The target was a DUF2508 domain-containing protein from Anaerobranca.

Target sequence: MKEILELSKQLQEAIKRRDQYELQANLVDKELFDAIYSKYLAEVEYINYIIKQAKALYDREDFHILRKKKNGRKIK

Starting nanobody, numbered sequentially along the chain: QVQLVESGGGSVQAGGSLRLSCAASGYTSSIRIMGWFRQAPGKEREGVAALFWDRDYTYYADSVKGRFTVSLDNAKNTVYLQMNSLKPEDTALYYCAAKSRSSPRPLSYRSFGYWGQGTQVTVSA

Predicted starting complex, target first:
């Protein structure tokens, strides 16, 4: 539970940084472009990493929800 | 095709304010990024501020951060540049530019495919 909330916060912050670097890369001259674009790409990779971690946590949660065992205790 | 028309330029004393407008028309649904650029005589064109057409993110050059604000009025397809605390070094021809969703990766001002005619801003000491 806390892990998913932390990943969501990290994802939102990384998206903000990625978008800021994208806007900046459109304004800077050629000398700064390579540095800014490298930062943009790093955030893209970090976002991909966060998404993979969130999917792994979600799949574990789905496994626990699967009713094969859940409905072995059907009272309802 | 997108057309851009700037307005709001003029002369002002240092410390003053001006508000530039950039009205977009045509196929505005193709716009991804709007940018403001400026060029002083004998200097290269430089980026001032940018925003995404359909998101809240903005970016400012260090030289104008805290003094200039870029915004979008979606209803009017108009981008504004509010320039406060103006300095003589802000004197330049200011351009509005648009980058389409289909444009290649960012390459500074070279990736912007649509440009306005420019509006002059002159700040006297």
């Amino acid at each position: 539970m806390k892990e998913i909330l932390e990943l969501s916060k990290q994802l939102q912050e990384a998206i903000k940084r990625r978008d800021q670097y994208e806007l900046q890369a459109n304004l800077v001259d050629k000398e700064l472009f390579d540095a800014i674009y490298s930062k943009y790409l790093a955030e893209v990779e970090y976002i991909n990493y966060i998404i993979k971690q969130a999917k792994a946590l979600y799949d574990r949660e789905d496994f626990h929800i699967l009713r094969k065992k859940k409905n072995g205790r059907k009272i309802k | 095709q997108v057309q851009l028309v700037e307005s709001g330029g003029g002369s002002v004393q240092a410390g003053g304010s001006l508000r530039l407008s950039c009205a977009a028309s045509g196929y505005t649904s193709s716009i991804r990024i709007m940018g403001w650029f400026r060029q002083a005589p004998g200097k290269e064109r430089e980026g001032v501020a940018a925003l995404f057409w359909d998101r809240d993110y903005t970016y400012y050059a260090d030289s104008v951060k805290g003094r200039f604000t870029v915004s979008l009025d979606n209803a009017k397809n108009t981008v504004y540049l509010q320039m406060n605390s103006l300095k003589p070094e802000d004197t330049a021809l200011y351009y509005c530019a648009a980058k389409s969703r289909s444009s290649p990766r960012p390459l500074s001002y070279r990736s912007f495919g649509y440009w306005g005619q420019g509006t002059q801003v002159t700040v006297s000491a």

All structures and binding changes here were computed predictions, not experimental observations.

The first variant combined I33Q in CDR1 with Y109N in CDR3, and from what the model said, it likely diminished binding severely. Binder Ile33 had rested against target Leu23, while binder Tyr109 only grazed target Asn26. No reliable complex emerged. A polar amide is a poor partner for leucine, but either mutation could have been responsible.

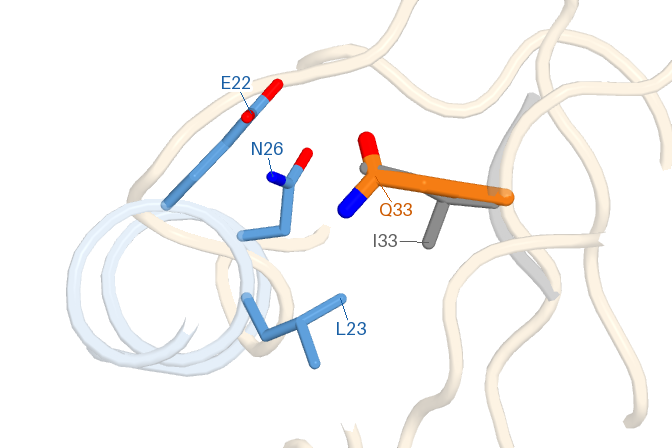
I33Q laid onto the earlier pose near target Glu22, Leu23 and Asn26, with the old side chain gray, the new one orange and target residues blue. Throughout, dashed lines are the polar contacts of just the one model drawn; the text follows the consensus of the predictions, so the two can differ.

Our model estimated that F52Y in CDR2 plus K99L in CDR3 sharply reduced binding relative to the current lead, still the starting design. Binder Phe52 had lain against target Asp19, Glu22 and Leu23, and binder Lys99 had hydrogen-bonded to target Asn26. The pair added a hydroxyl at one site and removed a donor at the other, but the pose was too uncertain to separate their effects.

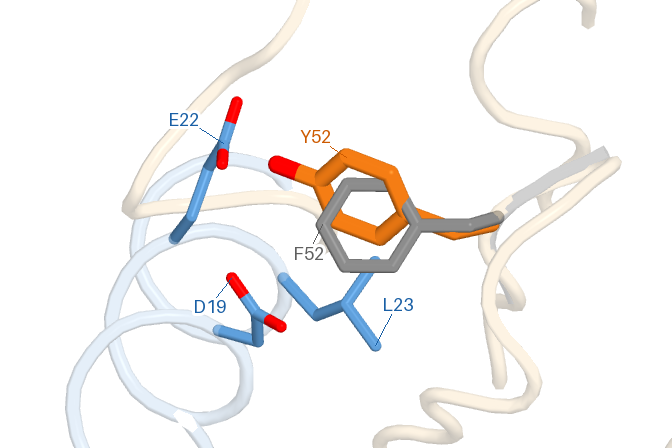
F52Y overlaid on the earlier pose beside target Asp19, Glu22 and Leu23.

Per the model, Y59F in CDR2 with K99R probably impaired recognition of the target badly. Binder Tyr59 had covered target Leu23, Gln24 and Leu27 and hydrogen-bonded to Gln24. Phenylalanine lacks the hydroxyl for that bond, and arginine at 99 is bulkier than lysine. Either might explain why the model could not place this variant.

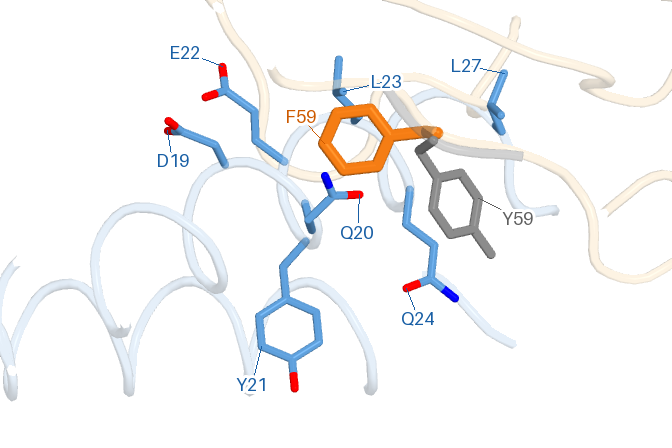
Y59F overlaid on the earlier pose near target Leu23, Gln24 and Leu27.

I'd call S111G in CDR3 a heavy loser for predicted binding. Binder Ser111 had only brushed target Asn26, so its contacts did not explain the loss of a credible pose. Glycine may have loosened the loop.

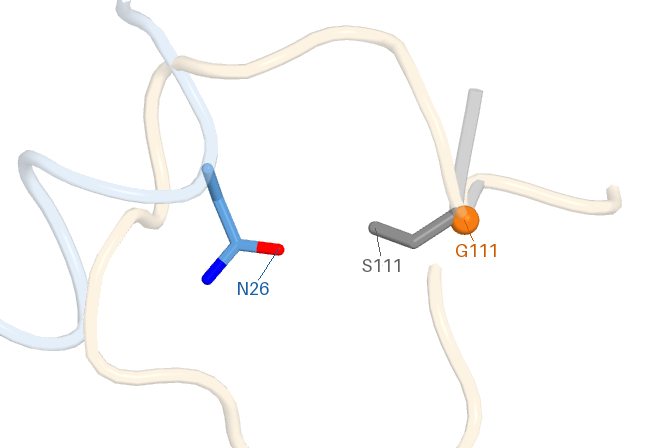
S111G overlaid on the earlier pose next to target Asn26.

From what the model said, M34V in CDR1 with S108N in CDR3 likely weakened binding a great deal. Binder Met34 had no stable contact with the target, and binder Ser108 just skimmed target Ala25, Asn26 and Phe33. No dependable pose remained. Altered packing within the nanobody or crowding at 108 was possible, though the contacts established neither.

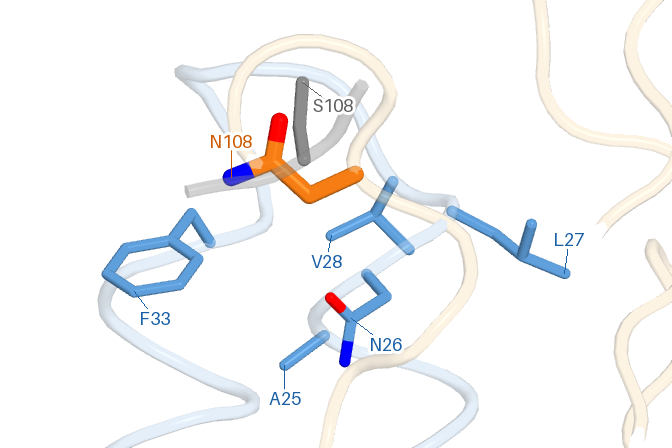
S108N overlaid on the earlier pose near target Ala25, Asn26 and Phe33.

The model estimated that A50Y in CDR2 plus L107I in CDR3 cut binding steeply. Binder Ala50 had sat against target Leu23 and Leu27, and binder Leu107 against target Phe33. The variant had no convincing docked position. I suspect a tyrosine ring was too large for the alanine's space, although the shifted branch at 107 could also have mattered.

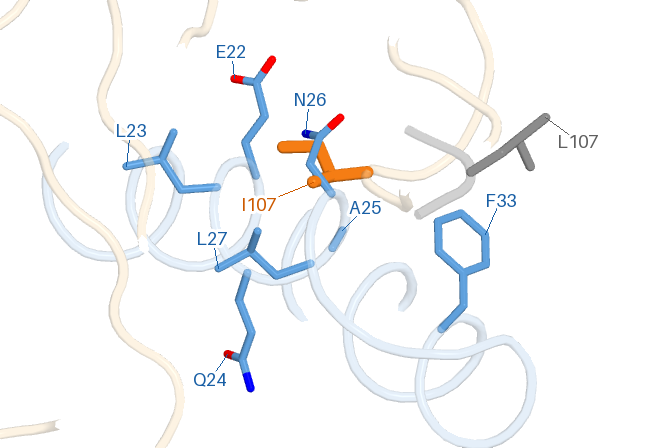
L107I overlaid on the earlier pose, with target Asn26, Leu27 and Phe33 among the residues drawn.

Per the model, the CDR2 pair Y57F and Y59R probably left recognition far poorer. Binder Tyr57 had leaned on target Lys16 and Asp19, while Tyr59 had covered the target's Leu23 and Leu27. Swapping that second ring for a charged chain plausibly spoiled a hydrophobic contact, but with two mutations and no trustworthy pose, this remained an inference.

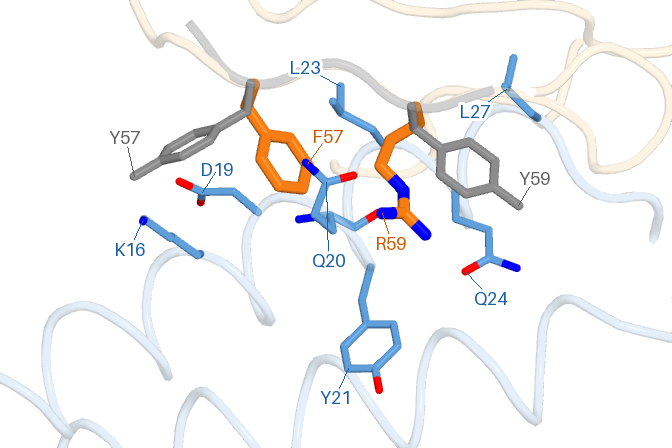
Y59R and Y57F overlaid on the earlier pose near target Lys16, Asp19, Leu23, Gln24 and Leu27.

I'd call R32K in CDR1 with R105I in CDR3 about neutral for predicted binding. Lysine kept the salt bridge from binder position 32 to target Glu22, and neither residue at 105 touched the target consistently. Elsewhere, binder Tyr109 gained contact with target Lys30 and Phe33, while binder Tyr57 lost target Lys16. The starting design stayed the current lead.

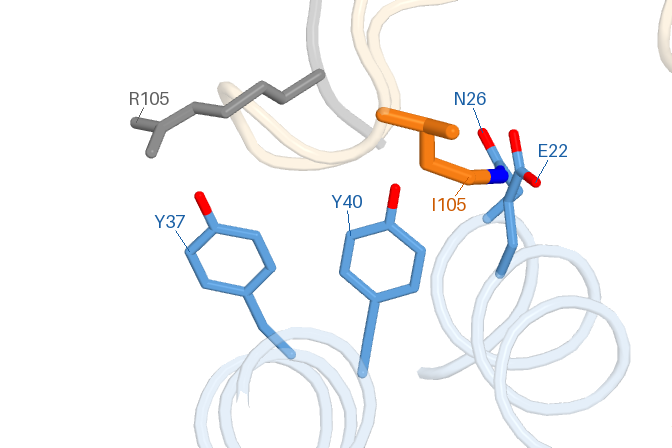
R105I with target Glu22, Asn26, Tyr37 and Tyr40.

From what the model said, I33A with R55T in CDR2 likely lowered binding drastically. Alanine shortened the binder side chain that had met target Leu23. Threonine removed binder Arg55's salt bridge to target Asp19, along with its potentially repulsive approach to target Arg18. No reliable pose was found, and either lost contact could have contributed.

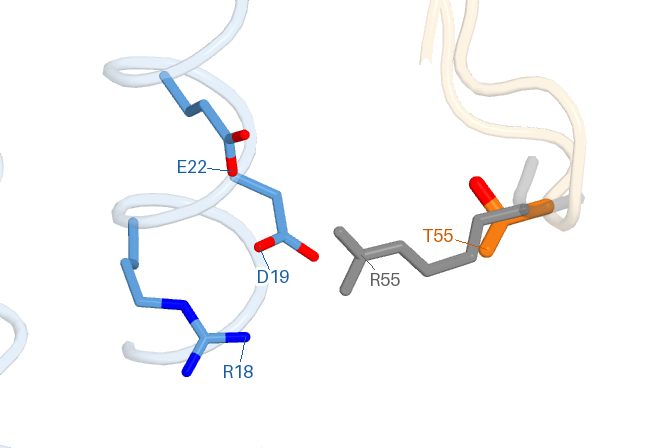
R55T with target Arg18, Asp19 and Glu22.

Our model estimated that Y57Q boosted binding. Where the binder's tyrosine had simply rested on target Lys16 and Asp19, glutamine kept contact with Asp19 and hydrogen-bonded to both it and target Gln20. A flexible amide, able to donate and accept hydrogen bonds, seemed to suit this polar patch better than a ring. Binder Tyr109 also settled against target Lys30 and Phe33. This variant became the current lead, and Gln57 was carried forward.

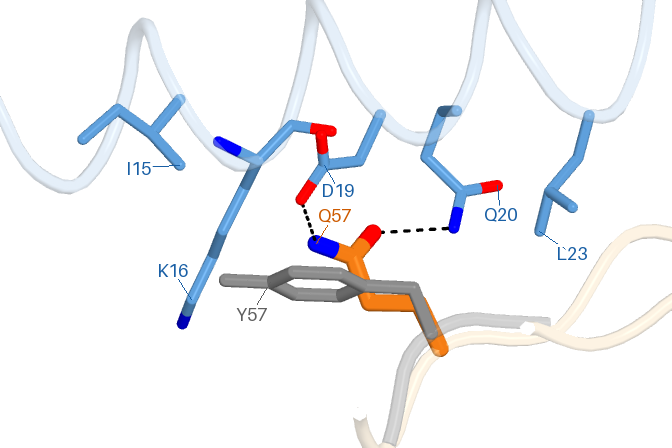
Y57Q with target Lys16, Asp19 and Gln20.

Per the model, adding F52Y and R55M to the current lead probably damaged recognition severely. Both binder positions had contacted target Asp19, Phe52 through packing and Arg55 through a salt bridge. Neutral methionine could not replace that charge pairing, but the pose was too uncertain to divide the blame.

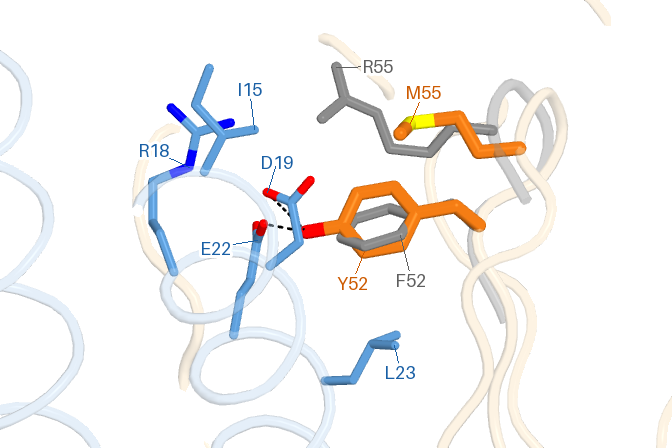
F52Y and R55M with target Arg18, Asp19, Glu22 and Leu23.

I'd call F52Y with Y109W a big loser for predicted binding. In the current lead, binder Tyr109 lay against target Asn26, Asp29, Lys30 and Phe33 and hydrogen-bonded to the Lys30 backbone. Tryptophan is larger and places its donor differently, so it may have fitted poorly. The model gave no dependable pose, and the hydroxyl at 52 was an equally possible cause.

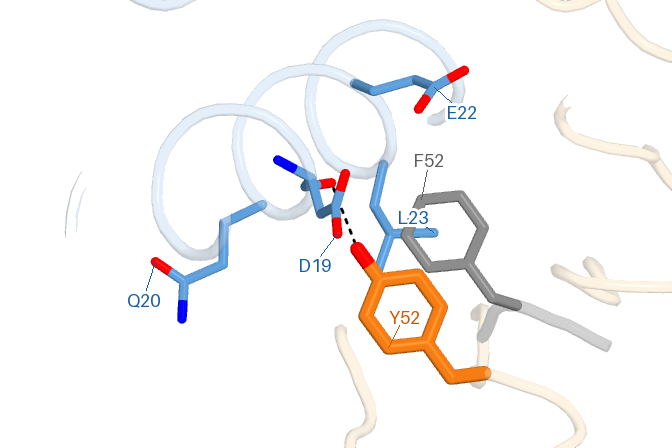
F52Y with target Asp19, Gln20, Glu22 and Leu23.

From what the model said, F52Y alone likely diminished binding greatly. Binder Tyr52 kept the phenylalanine's contacts with target Asp19, Glu22 and Leu23 and added a hydrogen bond to Glu22. However, the pose shifted. Target Glu22 lost its salt bridge with binder Arg32 and its contact with binder Leu107, and target Asp19 lost its hydrogen bond with binder Gln57. In this background, one new bond apparently cost several existing interactions.

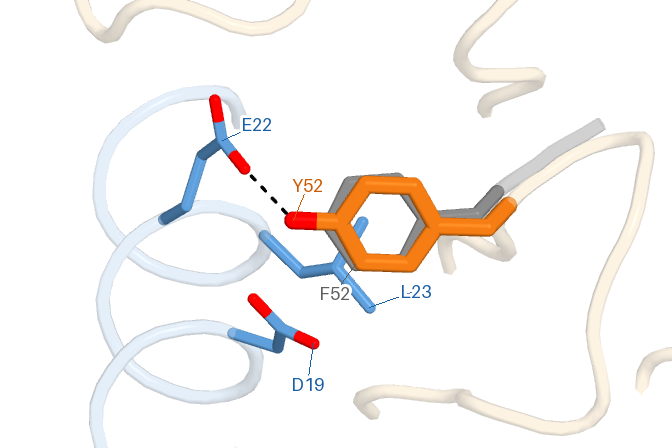
F52Y with target Asp19, Glu22 and Leu23.

The model estimated that F52T reduced binding sharply, leaving no credible complex. Threonine is much smaller than phenylalanine and probably could not span target Asp19, Glu22 and Leu23 as the binder's ring had.

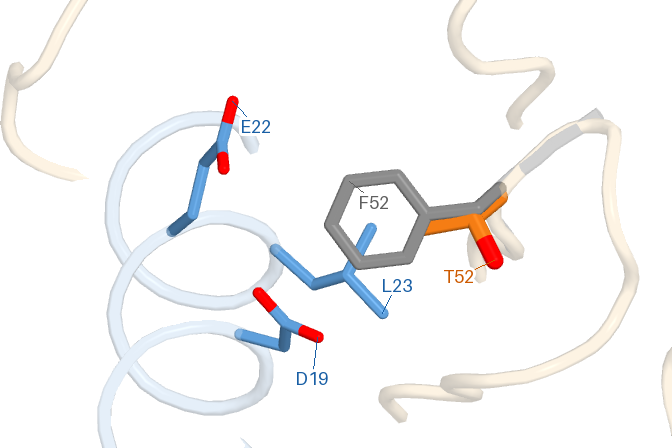
F52T overlaid on the earlier pose beside target Asp19, Glu22 and Leu23.

Per the model, I33T probably impaired recognition profoundly. Binder Ile33 had nestled against target Glu22 and Leu23 in the current lead, and the variant could not be placed reliably. Threonine keeps the branching but is shorter and more polar. Together with the glutamine and alanine variants, this suggested that position 33 needed a sizeable nonpolar side chain.

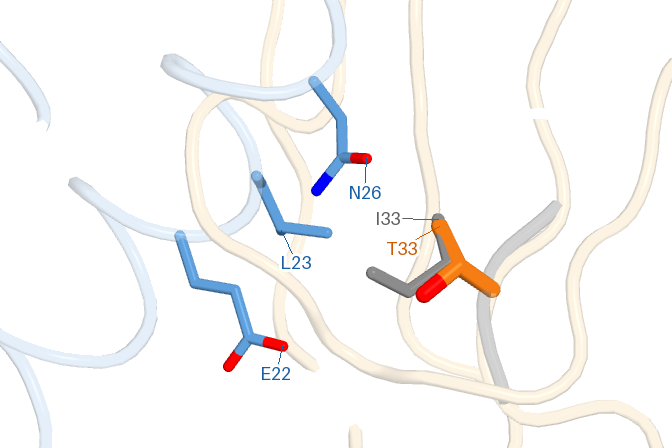
I33T overlaid on the earlier pose near target Glu22, Leu23 and Asn26.

I'd call R32Y with K99L a winner for predicted binding. Binder Tyr32 replaced the salt bridge to target Glu22 with a hydrogen bond and packing against the same residue. Binder Leu99 gave up the lysine's hydrogen bond to target Asn26 and only grazed it. Binder Ala50 gained contact with target Leu23, while binder Gln57 lost its bond to target Asp19 and binder Leu107 lost contact with target Tyr40.

The ring's combination of surface contact and hydrogen bonding may have helped, but neither mutation was tested alone. The earlier setback with F52Y and K99L evidently had not meant that Lys99 was indispensable. Both mutations joined Gln57 in the current lead.

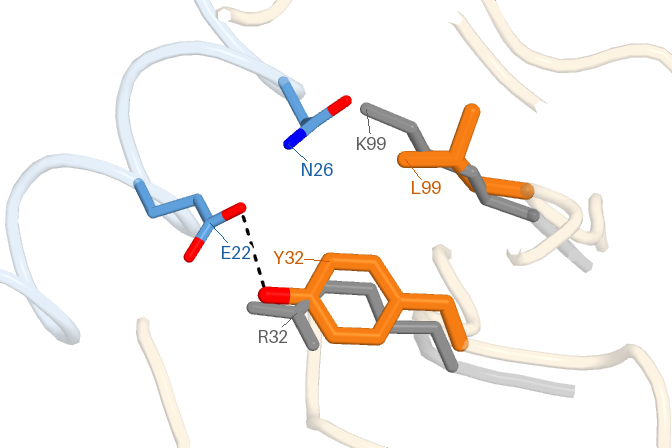
R32Y and K99L with target Glu22 and Asn26.

From what the model said, F52Y with F112M in CDR3 likely enhanced binding. Binder Tyr52 retained the packing against target Asp19, Glu22 and Leu23, and now hydrogen-bonded to Glu22 and to both the side chain and backbone of Asp19. Binder Met112 touched target Asn26, as the phenylalanine had, and binder Arg55 gained a salt bridge to target Glu22. Both mutations were kept.

Why the different result for F52Y? One possibility is that the hydroxyl had competed with binder Arg32 for target Glu22, and replacing that arginine removed the conflict. But Leu99 and Met112 also distinguished this variant from the one testing F52Y alone, so the cause was not isolated.

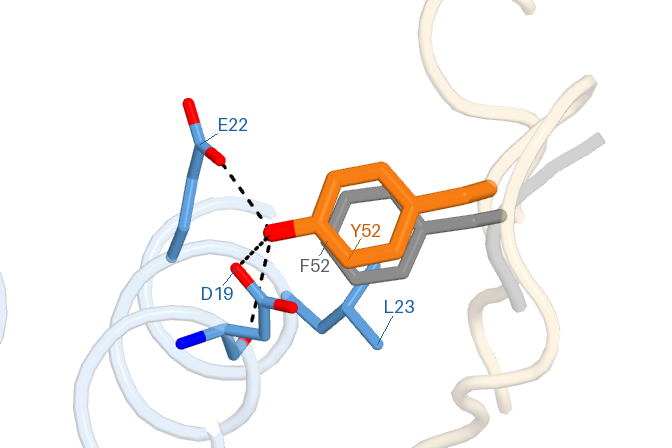
F52Y with target Asp19, Glu22 and Leu23.

That variant was the best overall, carrying R32Y, F52Y, Y57Q, K99L and F112M. It had a confidently modelled interface and was predicted to bind far better than the starting nanobody.

Final sequence: QVQLVESGGGSVQAGGSLRLSCAASGYTSSIYIMGWFRQAPGKEREGVAALYWDRDQTYYADSVKGRFTVSLDNAKNTVYLQMNSLKPEDTALYYCAALSRSSPRPLSYRSMGYWGQGTQVTVSA

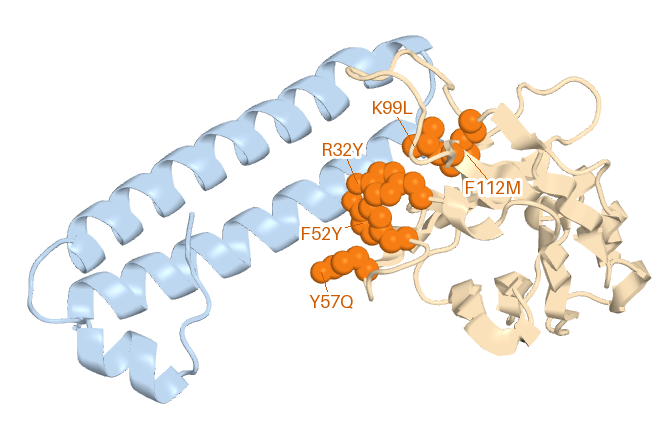
The whole final complex, with the target pale blue, the binder pale orange and side chains that differ from the start as orange spheres.

For this target, the predictions favored hydrophobic cover over its Leu23 and Leu27, supplied by binder Ile33, framework Phe37, a small Ala50 and the rings at 52 and 59. The target's acidic Asp19 and Glu22 suited hydrogen-bond donors, namely binder Tyr32, Tyr52 and positively charged Arg55. Binder Gln57 and the Thr58 backbone bonded to target Gln20, binder Tyr59 to target Gln24, and the binder's Gly47 backbone to that of target Leu27. CDR3 added mostly nonpolar or aromatic surface, with Pro106 and Leu107 on target Tyr37, Tyr109 on target Asp29, Lys30 and Phe33, and Met112 on target Asn26.

The clearest things to avoid on the binder, according to the predictions, were a smaller, more polar residue at 33, loss of the ring at 52 and glycine at 111. Bulk at 50 and replacement of Arg55, Tyr59 or Tyr109 also looked risky, though these were only tested in pairs. Tyrosine at 52 was favored only in the company of Tyr32, Leu99 and Met112, so I would treat those residues as a set.